# Fitting a nanobody to a Psychrobacter glutaredoxin family protein

The site on this glutaredoxin family protein from Psychrobacter mixes greasy methionines and alanines with acidic glutamates and exposed backbone. A binder has to cover the nonpolar surface while compensating any polar groups it takes out of water. All structures and binding outcomes here are computed predictions, with no affinity measurements behind them.

Target: MYDDNIEVLRARVIAASTSLNSTENNNQWWLLGTSGCHLCDIAEQILAQFQSVQPITYQNVDIAEFDEALMMDFATSIPVILTPSKRLDYPFSVMDLQQLLAHN

Starting nanobody: QVQLVETGGGLVQAGGSLRLSCAASGNISSFNRMGWYRQAPGKQRELVAAIFRSGSTRYADSVQGRFTISRDNAKNAVYLQMNSLTPEDTAVYFCNAIRIDRSSGPPIYAYWGQGTQVTVSS

Co-folded model of the target and the binder:
């Protein structure tokens, strides 16, 4: 399931975010979430565990910065990890992150 | 229930300034975004400026460099400083607030003020 839509989705996220740009963030993992989101906090803890064994980096992205259409697309799904090629919606484990990295 | 009340609109000559205020009945630190929209007669409502929980801001291209949005959590208020006004800025200005809470249904709550008229004369 190779998702041509991820490239388009990442371009939309870059355009909608105040913290991202295409030159510095094109190969990063993003954690899409927002302030006051308990599940987003749990996802950060899972990512911290994964980072202890894999040297990955990610950027937090606040969906409140998005236009309403894009915000609605994620509001029921956050936290979401968006890589250059894949989307992974919560729930996920460290094992899911290892599989995500292997296919990236 | 959150109420948003705009003040500070009025008639001003081109080149002048106005400061809009939006008072909220609830704690504005809980909102993920607050902002200002405007609607001129016969046109669609458009985003003018937004301020996010992080303190980051975003502006429409047409107002960049002339307008400044700010927030005062202690006063439960958001402000729009409008400088170098032109007749093209004439519109009703609306305060808006967004709260995102995945665990509630619906996951997005949007609140709107009643609007305040800004008229810029040449």
């Amino acid at each position: 399931m190779y998702d041509d839509n991820i490239e388009v989705l990442r371009a939309r996220v870059i355009a909608a975010s105040t913290s991202l740009n295409s030159t510095e963030n094109n190969n990063q993992w993003w954690l899409l979430g927002t302030s006051g989101c308990h599940l987003c906090d749990i996802a950060e803890q899972i990512l911290a565990q994964f980072q202890s064994v894999q040297p990955i980096t990610y950027q937090n992205v606040d969906i409140a910065e998005f236009d309403e259409a894009l915000m609605m697309d994620f509001a029921t799904s956050i936290p979401v990890i968006l890589t250059p090629s894949k989307r992974l919606d919560y729930p996920f484990s460290v094992m899911d992150l290892q599989q995500l990295l292997a296919h990236n | 229930q959150v109420q948003l009340v705009e003040t500070g609109g009025g008639l001003v000559q081109a080149g002048g300034s106005l400061r809009l205020s939006c008072a909220a009945s609830g704690n504005i630190s809980s909102f993920n975004r607050m902002g200002w929209y405007r609607q001129a007669p016969g046109k669609q409502r458009e985003l003018v400026a937004a301020i996010f929980r992080s303190g980051s801001t975003r502006y429409a291209d047409s107002v960049q460099g002339r307008f400044t949005i700010s927030r005062d959590n202690a006063k439960n208020a958001v402000y729009l400083q409008m400088n170098s006004l032109t007749p093209e800025d004439t519109a009703v200005y609306f305060c808006n607030a967004i709260r995102i809470d995945r665990s509630s249904g619906p996951p997005i709550y949007a609140y709107w003020g009643q609007g305040t008229q800004v008229t810029v004369s040449s």

Numbering is sequential along each chain, not by an antibody scheme. Residues belong to the binder unless marked as the target's. Each mutant is built from and compared with the baseline, the best design so far.

## The central patch and its CDR2 flank

Problem: N32 in CDR1 hydrogen-bonds to target T34 and the backbone of target S35, while I98 in CDR3 rests on target M71. Does N32->Y with I98->H strengthen binding?

Solution: No, predicted binding gets far weaker, and the baseline stays. No reliable pose emerges. Tyrosine may crowd a polar contact and histidine may suit methionine poorly, but their effects cannot be separated.

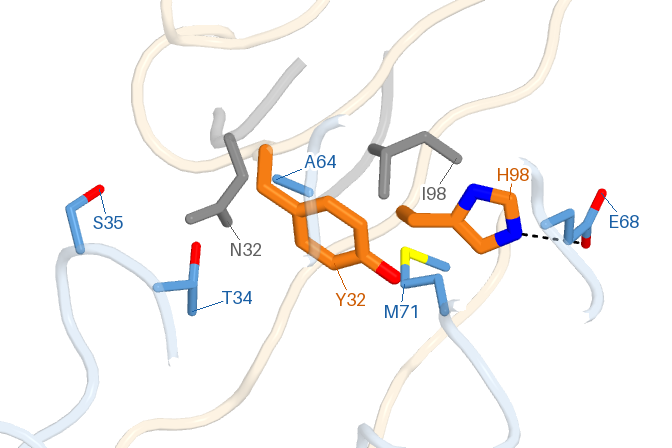
N32->Y and I98->H near target T34, S35 and M71, with old side chains gray, new ones orange and target residues blue. The close-ups each come from a single predicted structure, whose polar contacts are dashed; the text follows the consensus of the predictions, so the two can differ.

Problem: F52 in CDR2 lies against target A64 and E65, and I100 in CDR3 nestles among target T34, I63, A64 and M71. How would F52->L with I100->T change engagement?

Solution: It greatly weakens modelled engagement, so neither is kept. The binder cannot be placed with confidence, perhaps because both mutations remove nonpolar surface.

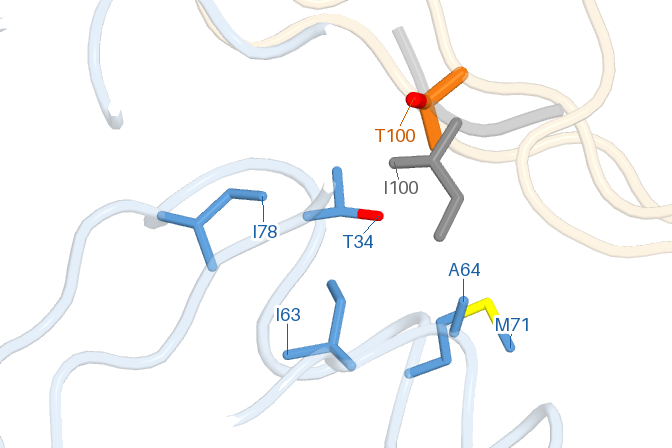
I100->T near target T34, I63, A64 and M71.

Problem: F52 covers target A64 and E65, while S56 grazes target T18 and E65. Would F52->W with S56->H disrupt binding?

Solution: Yes, predicted binding is severely disrupted, and the pair is dropped. Two larger side chains may overcrowd this flank, though there is no dependable structure to check.

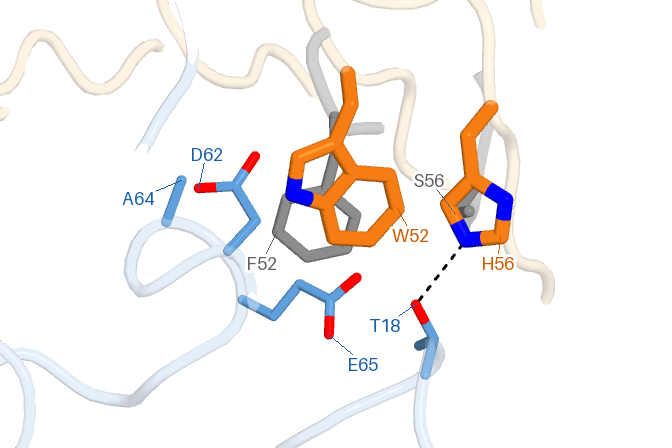
F52->W and S56->H near target T18, D62, A64 and E65.

## The CDR3 contacts and the edge of CDR1

Problem: I108 touches target M71, M72 and A75. What happens to binding if we go with I108->L?

Solution: It is predicted to be roughly unchanged, and I108 stays. Leucine keeps target M71 and M72 but loses target A75, suggesting that this last contact matters little.

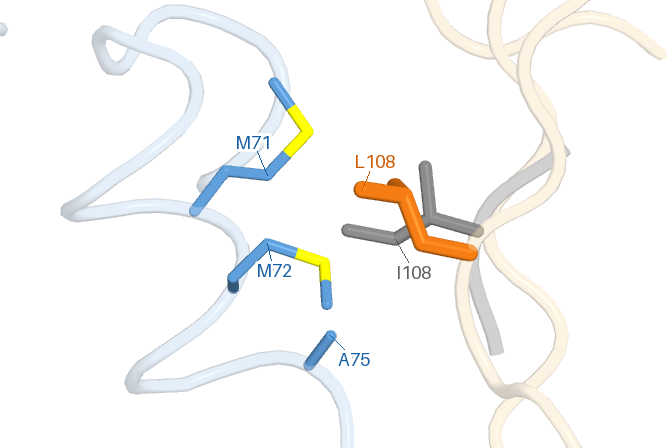
I108->L beside target M71, M72 and A75.

Problem: F31 in CDR1 makes no lasting contact with the target. How does F31->M change affinity?

Solution: It probably raises it, according to the prediction, and M31 joins the baseline. Methionine has no consistent target partner either, so its contacts do not explain the gain.

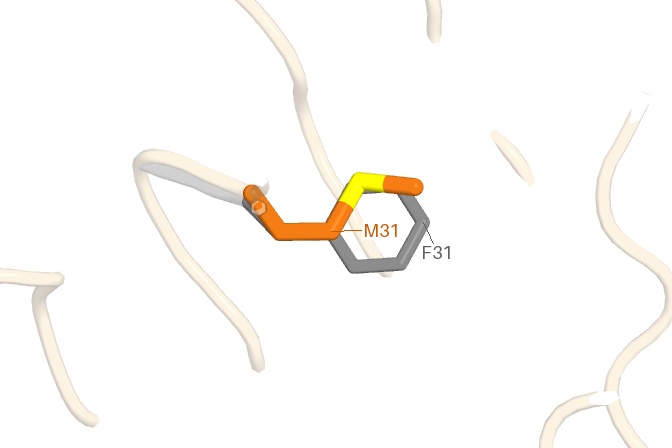
F31->M, with no target residue close enough to draw.

Problem: R102 lies against target L39, T76 and I78 and hydrogen-bonds to the backbone of the last two. Does R102->L strengthen binding?

Solution: No, computed binding gets much weaker, and R102 stays. Leucine touches target C37 and I78, and binder P107 gains target M72. A leucine side chain cannot make the hydrogen bonds, which likely accounts for the loss.

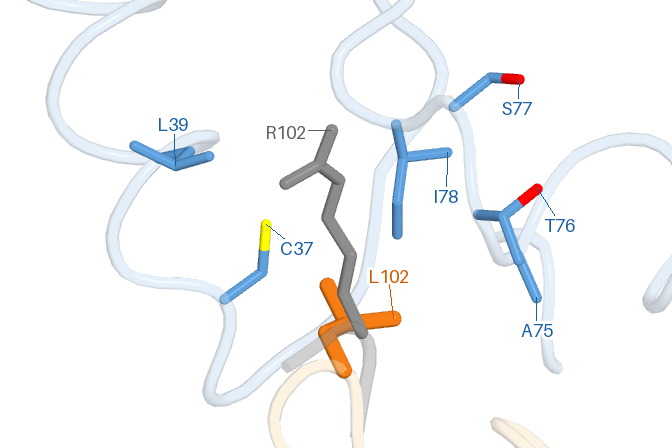
R102->L near target C37, L39, T76 and I78.

Problem: R102 bonds to the backbone of target T76 and I78. How would R102->Y change engagement?

Solution: It sharply weakens predicted engagement and is discarded. Tyrosine meets target C37 and I78 and bonds to the backbone of target H38, while binder P107 again gains target M72. This different hydrogen bond apparently cannot replace arginine's.

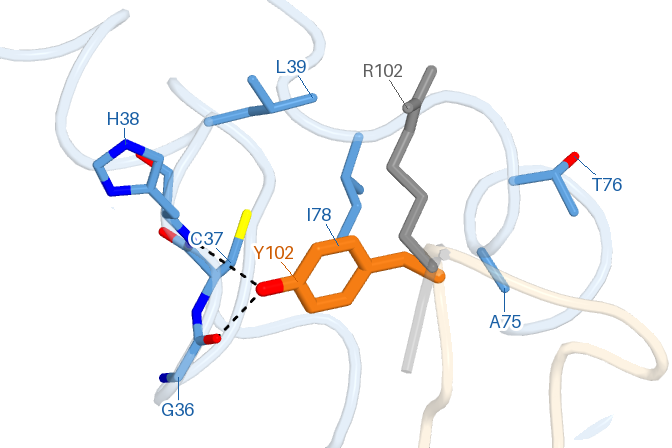
R102->Y near target C37, H38, T76 and I78.

Problem: R102 holds target L39, T76 and I78, and I108 covers target M71, M72 and A75. Would R102->T with I108->M disrupt binding?

Solution: Yes, modelled binding is weaker, and the baseline stands. T102 touches target C37 and I78, while M108 keeps both methionines. Losing arginine's backbone bonds is again the likely cost, although M108's share is unknown.

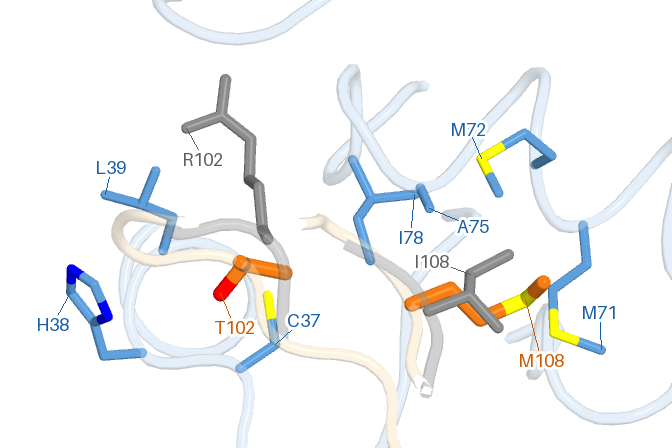
R102->T and I108->M near target C37, I78, M71 and M72.

## Around the target's A64, E65 and methionines

Problem: F52 sits on target A64 and E65, and I108 on target M71, M72 and A75. What happens to binding with F52->N and I108->V?

Solution: Predicted binding gets far weaker, and neither is kept. N52 only brushes target D62, A64 and E65, and V108 retains just target M72. Binder R33 trades a backbone bond to target A64 for packing, and binder R102 gains target C37. Losing the aromatic ring's broad contact may be the main cost.

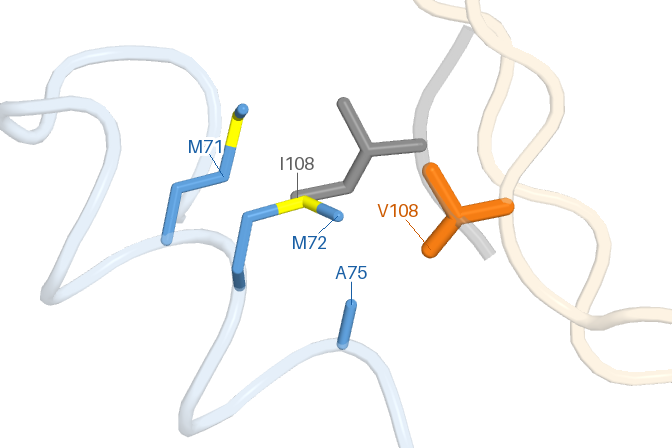
I108->V beside target M71, M72 and A75.

Problem: R58 bonds to the backbone of target A16 and E65 and leans on target T18, while I108 contacts target M71, M72 and A75. How does R58->L with I108->V change affinity?

Solution: Predicted affinity is about the same, and the baseline stays. L58 keeps only target T18, and V108 keeps both methionines. Binder P107 gains target M72, R33 loses its bond to target F66, and R102 loses packing on target I78. R58's bonds seem dispensable, and tolerance of valine here points to F52->N in the previous mutant.

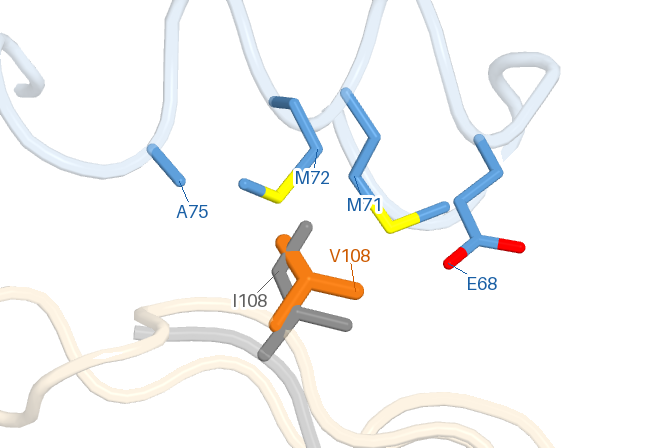
I108->V near target E68, M71, M72 and A75.

Problem: R33 in CDR1 bonds to the backbone of target A64 and F66, and I100 fits among target T34, I63, A64 and M71. Does R33->I with I100->W strengthen binding?

Solution: No, computed binding is far weaker, and both are dropped. The binder takes a different pose, with I33 against target E68, M71 and M72. W100 bonds to target A64's backbone and touches target A64, E68 and M71. Extra bulk, lost arginine bonds or both may undo the original fit.

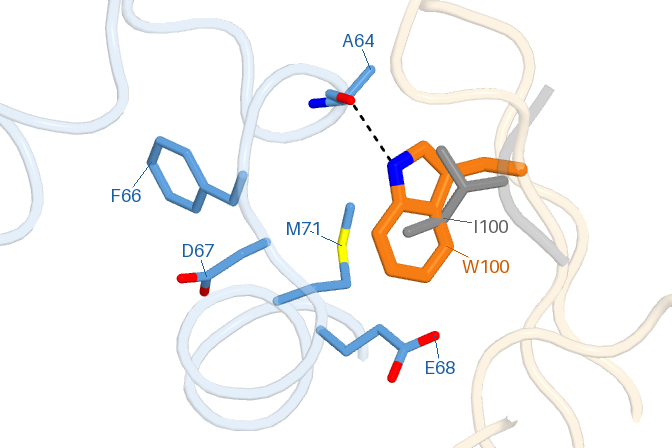
I100->W near target A64, E68 and M71, with the old binder laid onto the new pose.

Problem: R58 reaches target A16, T18 and E65, and I108 covers target M71, M72 and A75. How would R58->E with I108->A change engagement?

Solution: It greatly weakens predicted engagement, and the baseline holds. No trustworthy pose results. Glutamate may be repelled by target E65, and alanine may be too short for the methionines.

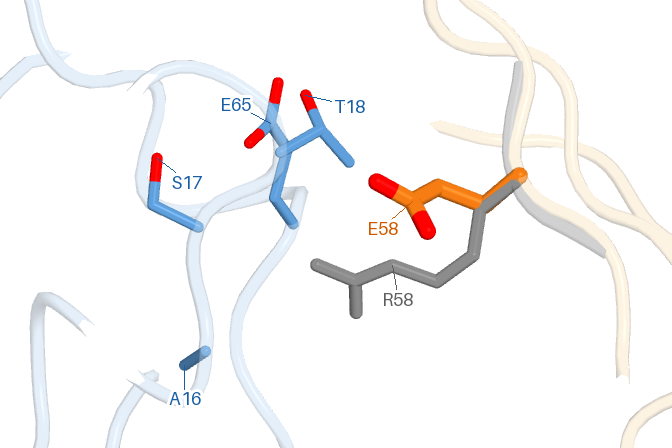
R58->E near target A16, T18 and E65, with the mutant laid onto the baseline pose.

## The polar contacts of CDR1 and CDR2

Problem: N32 bonds to target T34, and both N32 and R53 bond to the backbone of target S35, against which R53 also rests. Would N32->D with R53->I disrupt binding?

Solution: Yes, severe disruption is predicted, so neither is kept. The pose is uncertain. Both mutations remove hydrogen-bond donors and make the binder more negative near an acidic surface, either of which could hurt.

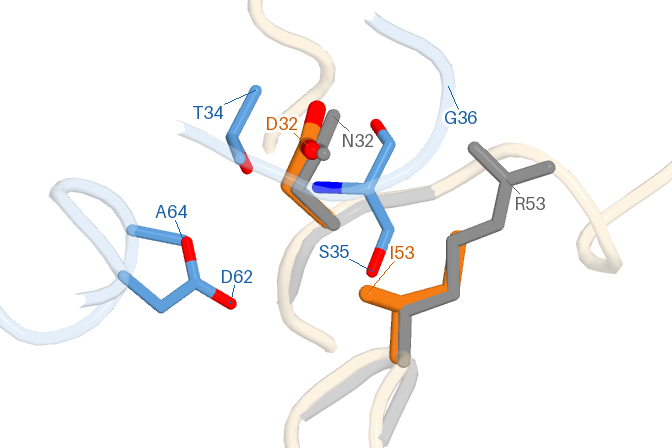
N32->D and R53->I near target T34, S35 and D62, with the mutant laid onto the baseline pose.

Problem: R33 bonds to the target backbone at A64 and F66, and R58 does so at A16 and E65. What happens if we go with R33->Q and R58->A?

Solution: Modelled binding gets much weaker, and both arginines stay. There is no reliable pose. Since an earlier mutant tolerated losing R58, suspicion falls on R33->Q, though alanine need not behave like leucine.

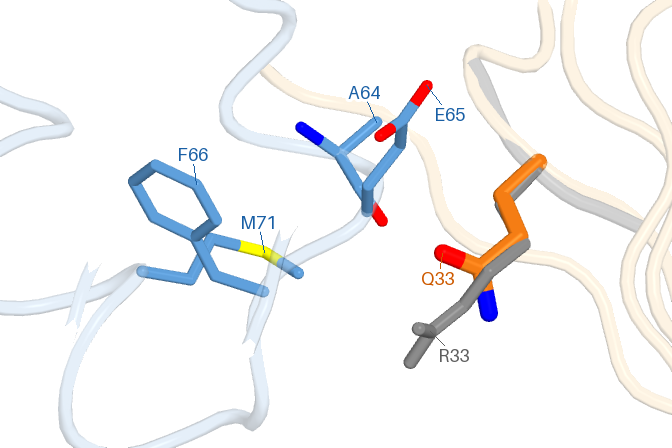
R33->Q near target A64, E65 and F66, with the mutant laid onto the baseline pose.

Problem: R33 holds the backbone of target A64 and F66, whereas T57 only skims target T18. How does R33->L with T57->F change affinity?

Solution: Expected affinity falls steeply, and the pair is discarded. No convincing complex forms in the model. Losing R33's bonds is again plausible as a cause, but the bulky F57 could contribute.

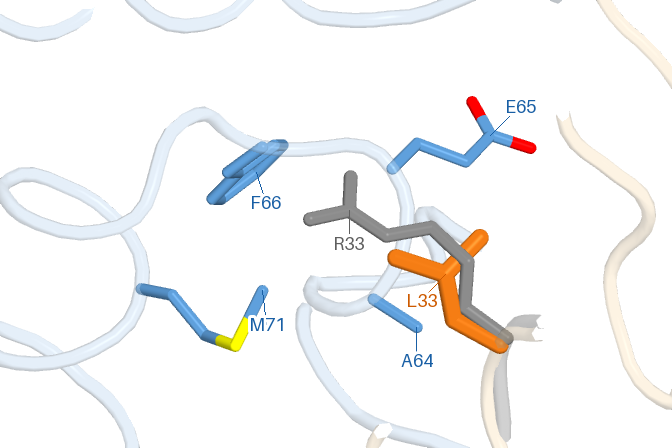
R33->L near target A64, E65 and F66, with the mutant laid onto the baseline pose.

## The methionine patch and the acidic rim

Problem: P107 rests on target A75 and T76, while A110 has no stable target contact. Does P107->A with A110->I strengthen binding?

Solution: Yes, it strengthens predicted binding, and both join M31 in the baseline. A107 keeps target A75, and I110 now reaches target E68. Packing against that glutamate's carbon chain may help, as may releasing proline's constraint on the loop; neither is tested alone.

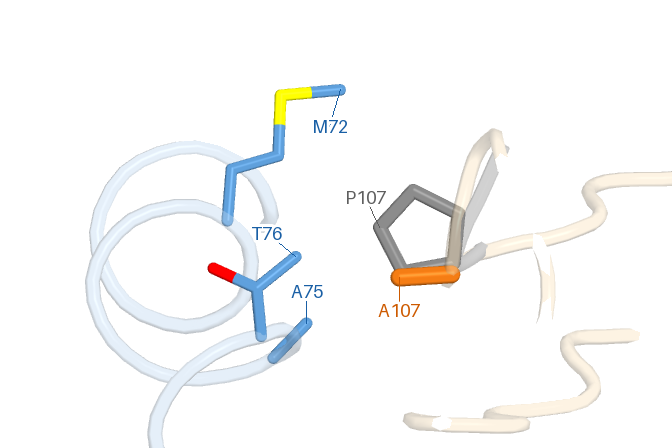
P107->A near target M72, A75 and T76.

Problem: R53 touches target S35 and bonds to its backbone, and A107 touches target A75. How would R53->K with A107->T change engagement?

Solution: It weakens computed engagement, and neither is kept. K53 still touches target S35 but loses the bond, while T107 contacts target A75 and T76. The lost bond may matter, or branched threonine may suit the loop poorly.

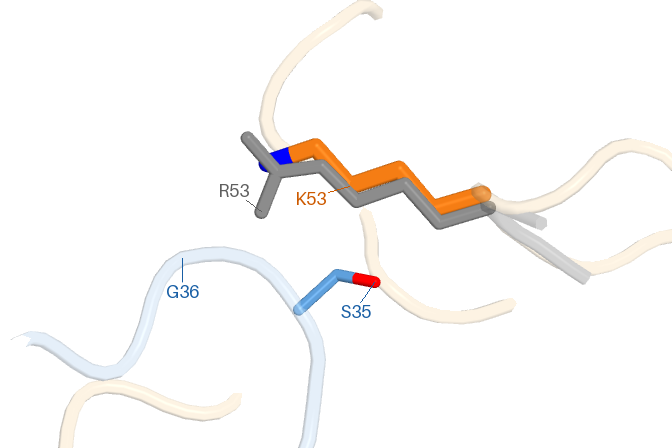
R53->K beside target S35 and G36.

Problem: I98 lies against target M71. Would I98->M disrupt binding?

Solution: Yes, predicted binding is weaker, and I98 stays. Methionine keeps target M71 and adds target A64, so the contacts do not explain the loss. Its flexible chain may cost more to hold still.

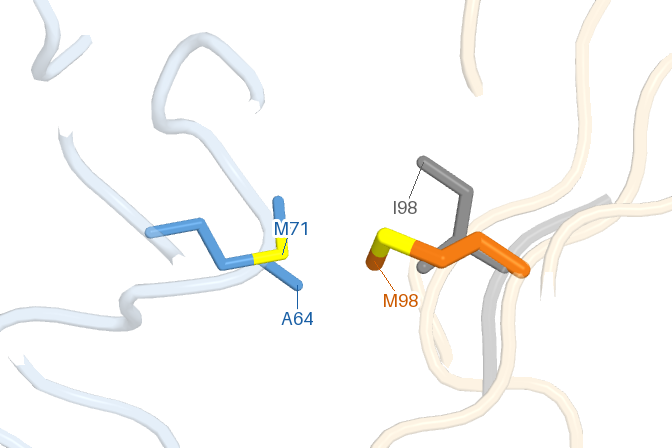
I98->M beside target A64 and M71.

Problem: S56 grazes target E65, while R58 bonds to the backbone of target A16 and E65 and leans on target T18. What happens with S56->R and R58->K?

Solution: Predicted binding improves, and both enter the baseline. R56 hydrogen-bonds to target T18, rests on target S19 and forms a salt bridge with target E65. K58 preserves the old contacts, so R56 is the likelier source of the gain, though it is not isolated.

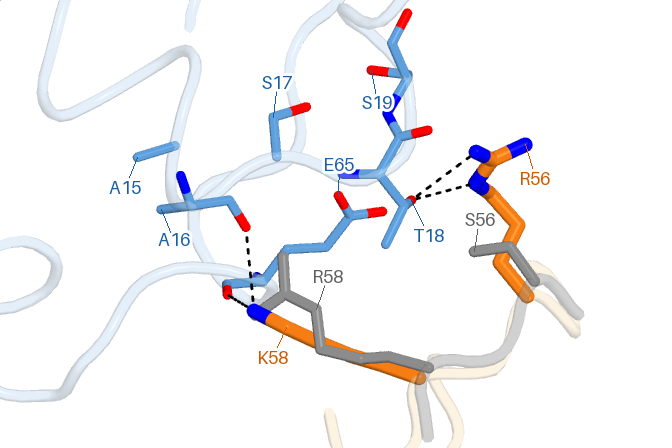
S56->R and R58->K near target A16, T18, S19 and E65.

## The whole interface

The best design overall carries F31->M, S56->R, R58->K, P107->A and A110->I. It has a confidently modelled interface and is predicted to bind far better than the starting nanobody.

Final nanobody: QVQLVETGGGLVQAGGSLRLSCAASGNISSMNRMGWYRQAPGKQRELVAAIFRSGRTKYADSVQGRFTISRDNAKNAVYLQMNSLTPEDTAVYFCNAIRIDRSSGPAIYIYWGQGTQVTVSS

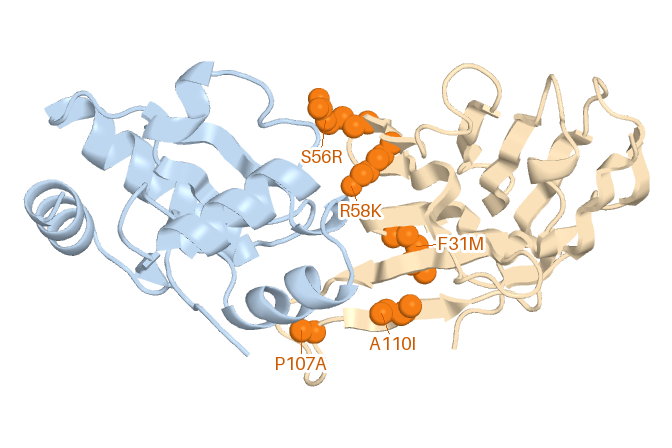
The final complex, with the target pale blue, the binder pale orange and side chains that differ from the start as orange spheres.

The predictions favor a nonpolar center: F52 over target A64 and E65, with I98, I100 and I108 around target M71. Position 98 prefers isoleucine to methionine, while 108 appears to accept other medium-sized aliphatic side chains.

Around that center, they favor hydrogen-bond donors facing the target's backbone. The clearest case is R102 at target T76 and I78. N32, R33 and R53 also look worth keeping, although, as for F52 and I100, the evidence comes from paired mutations, and R53 shows only packing in the final model. At the rim, they favor R56 with K58 near target E65, and A107 with I110 near target A75 and E68. M31 is favored for no evident reason.

The predictions argue against replacing R102 or R33, markedly resizing the central side chains, or adding negative charge near this acidic surface.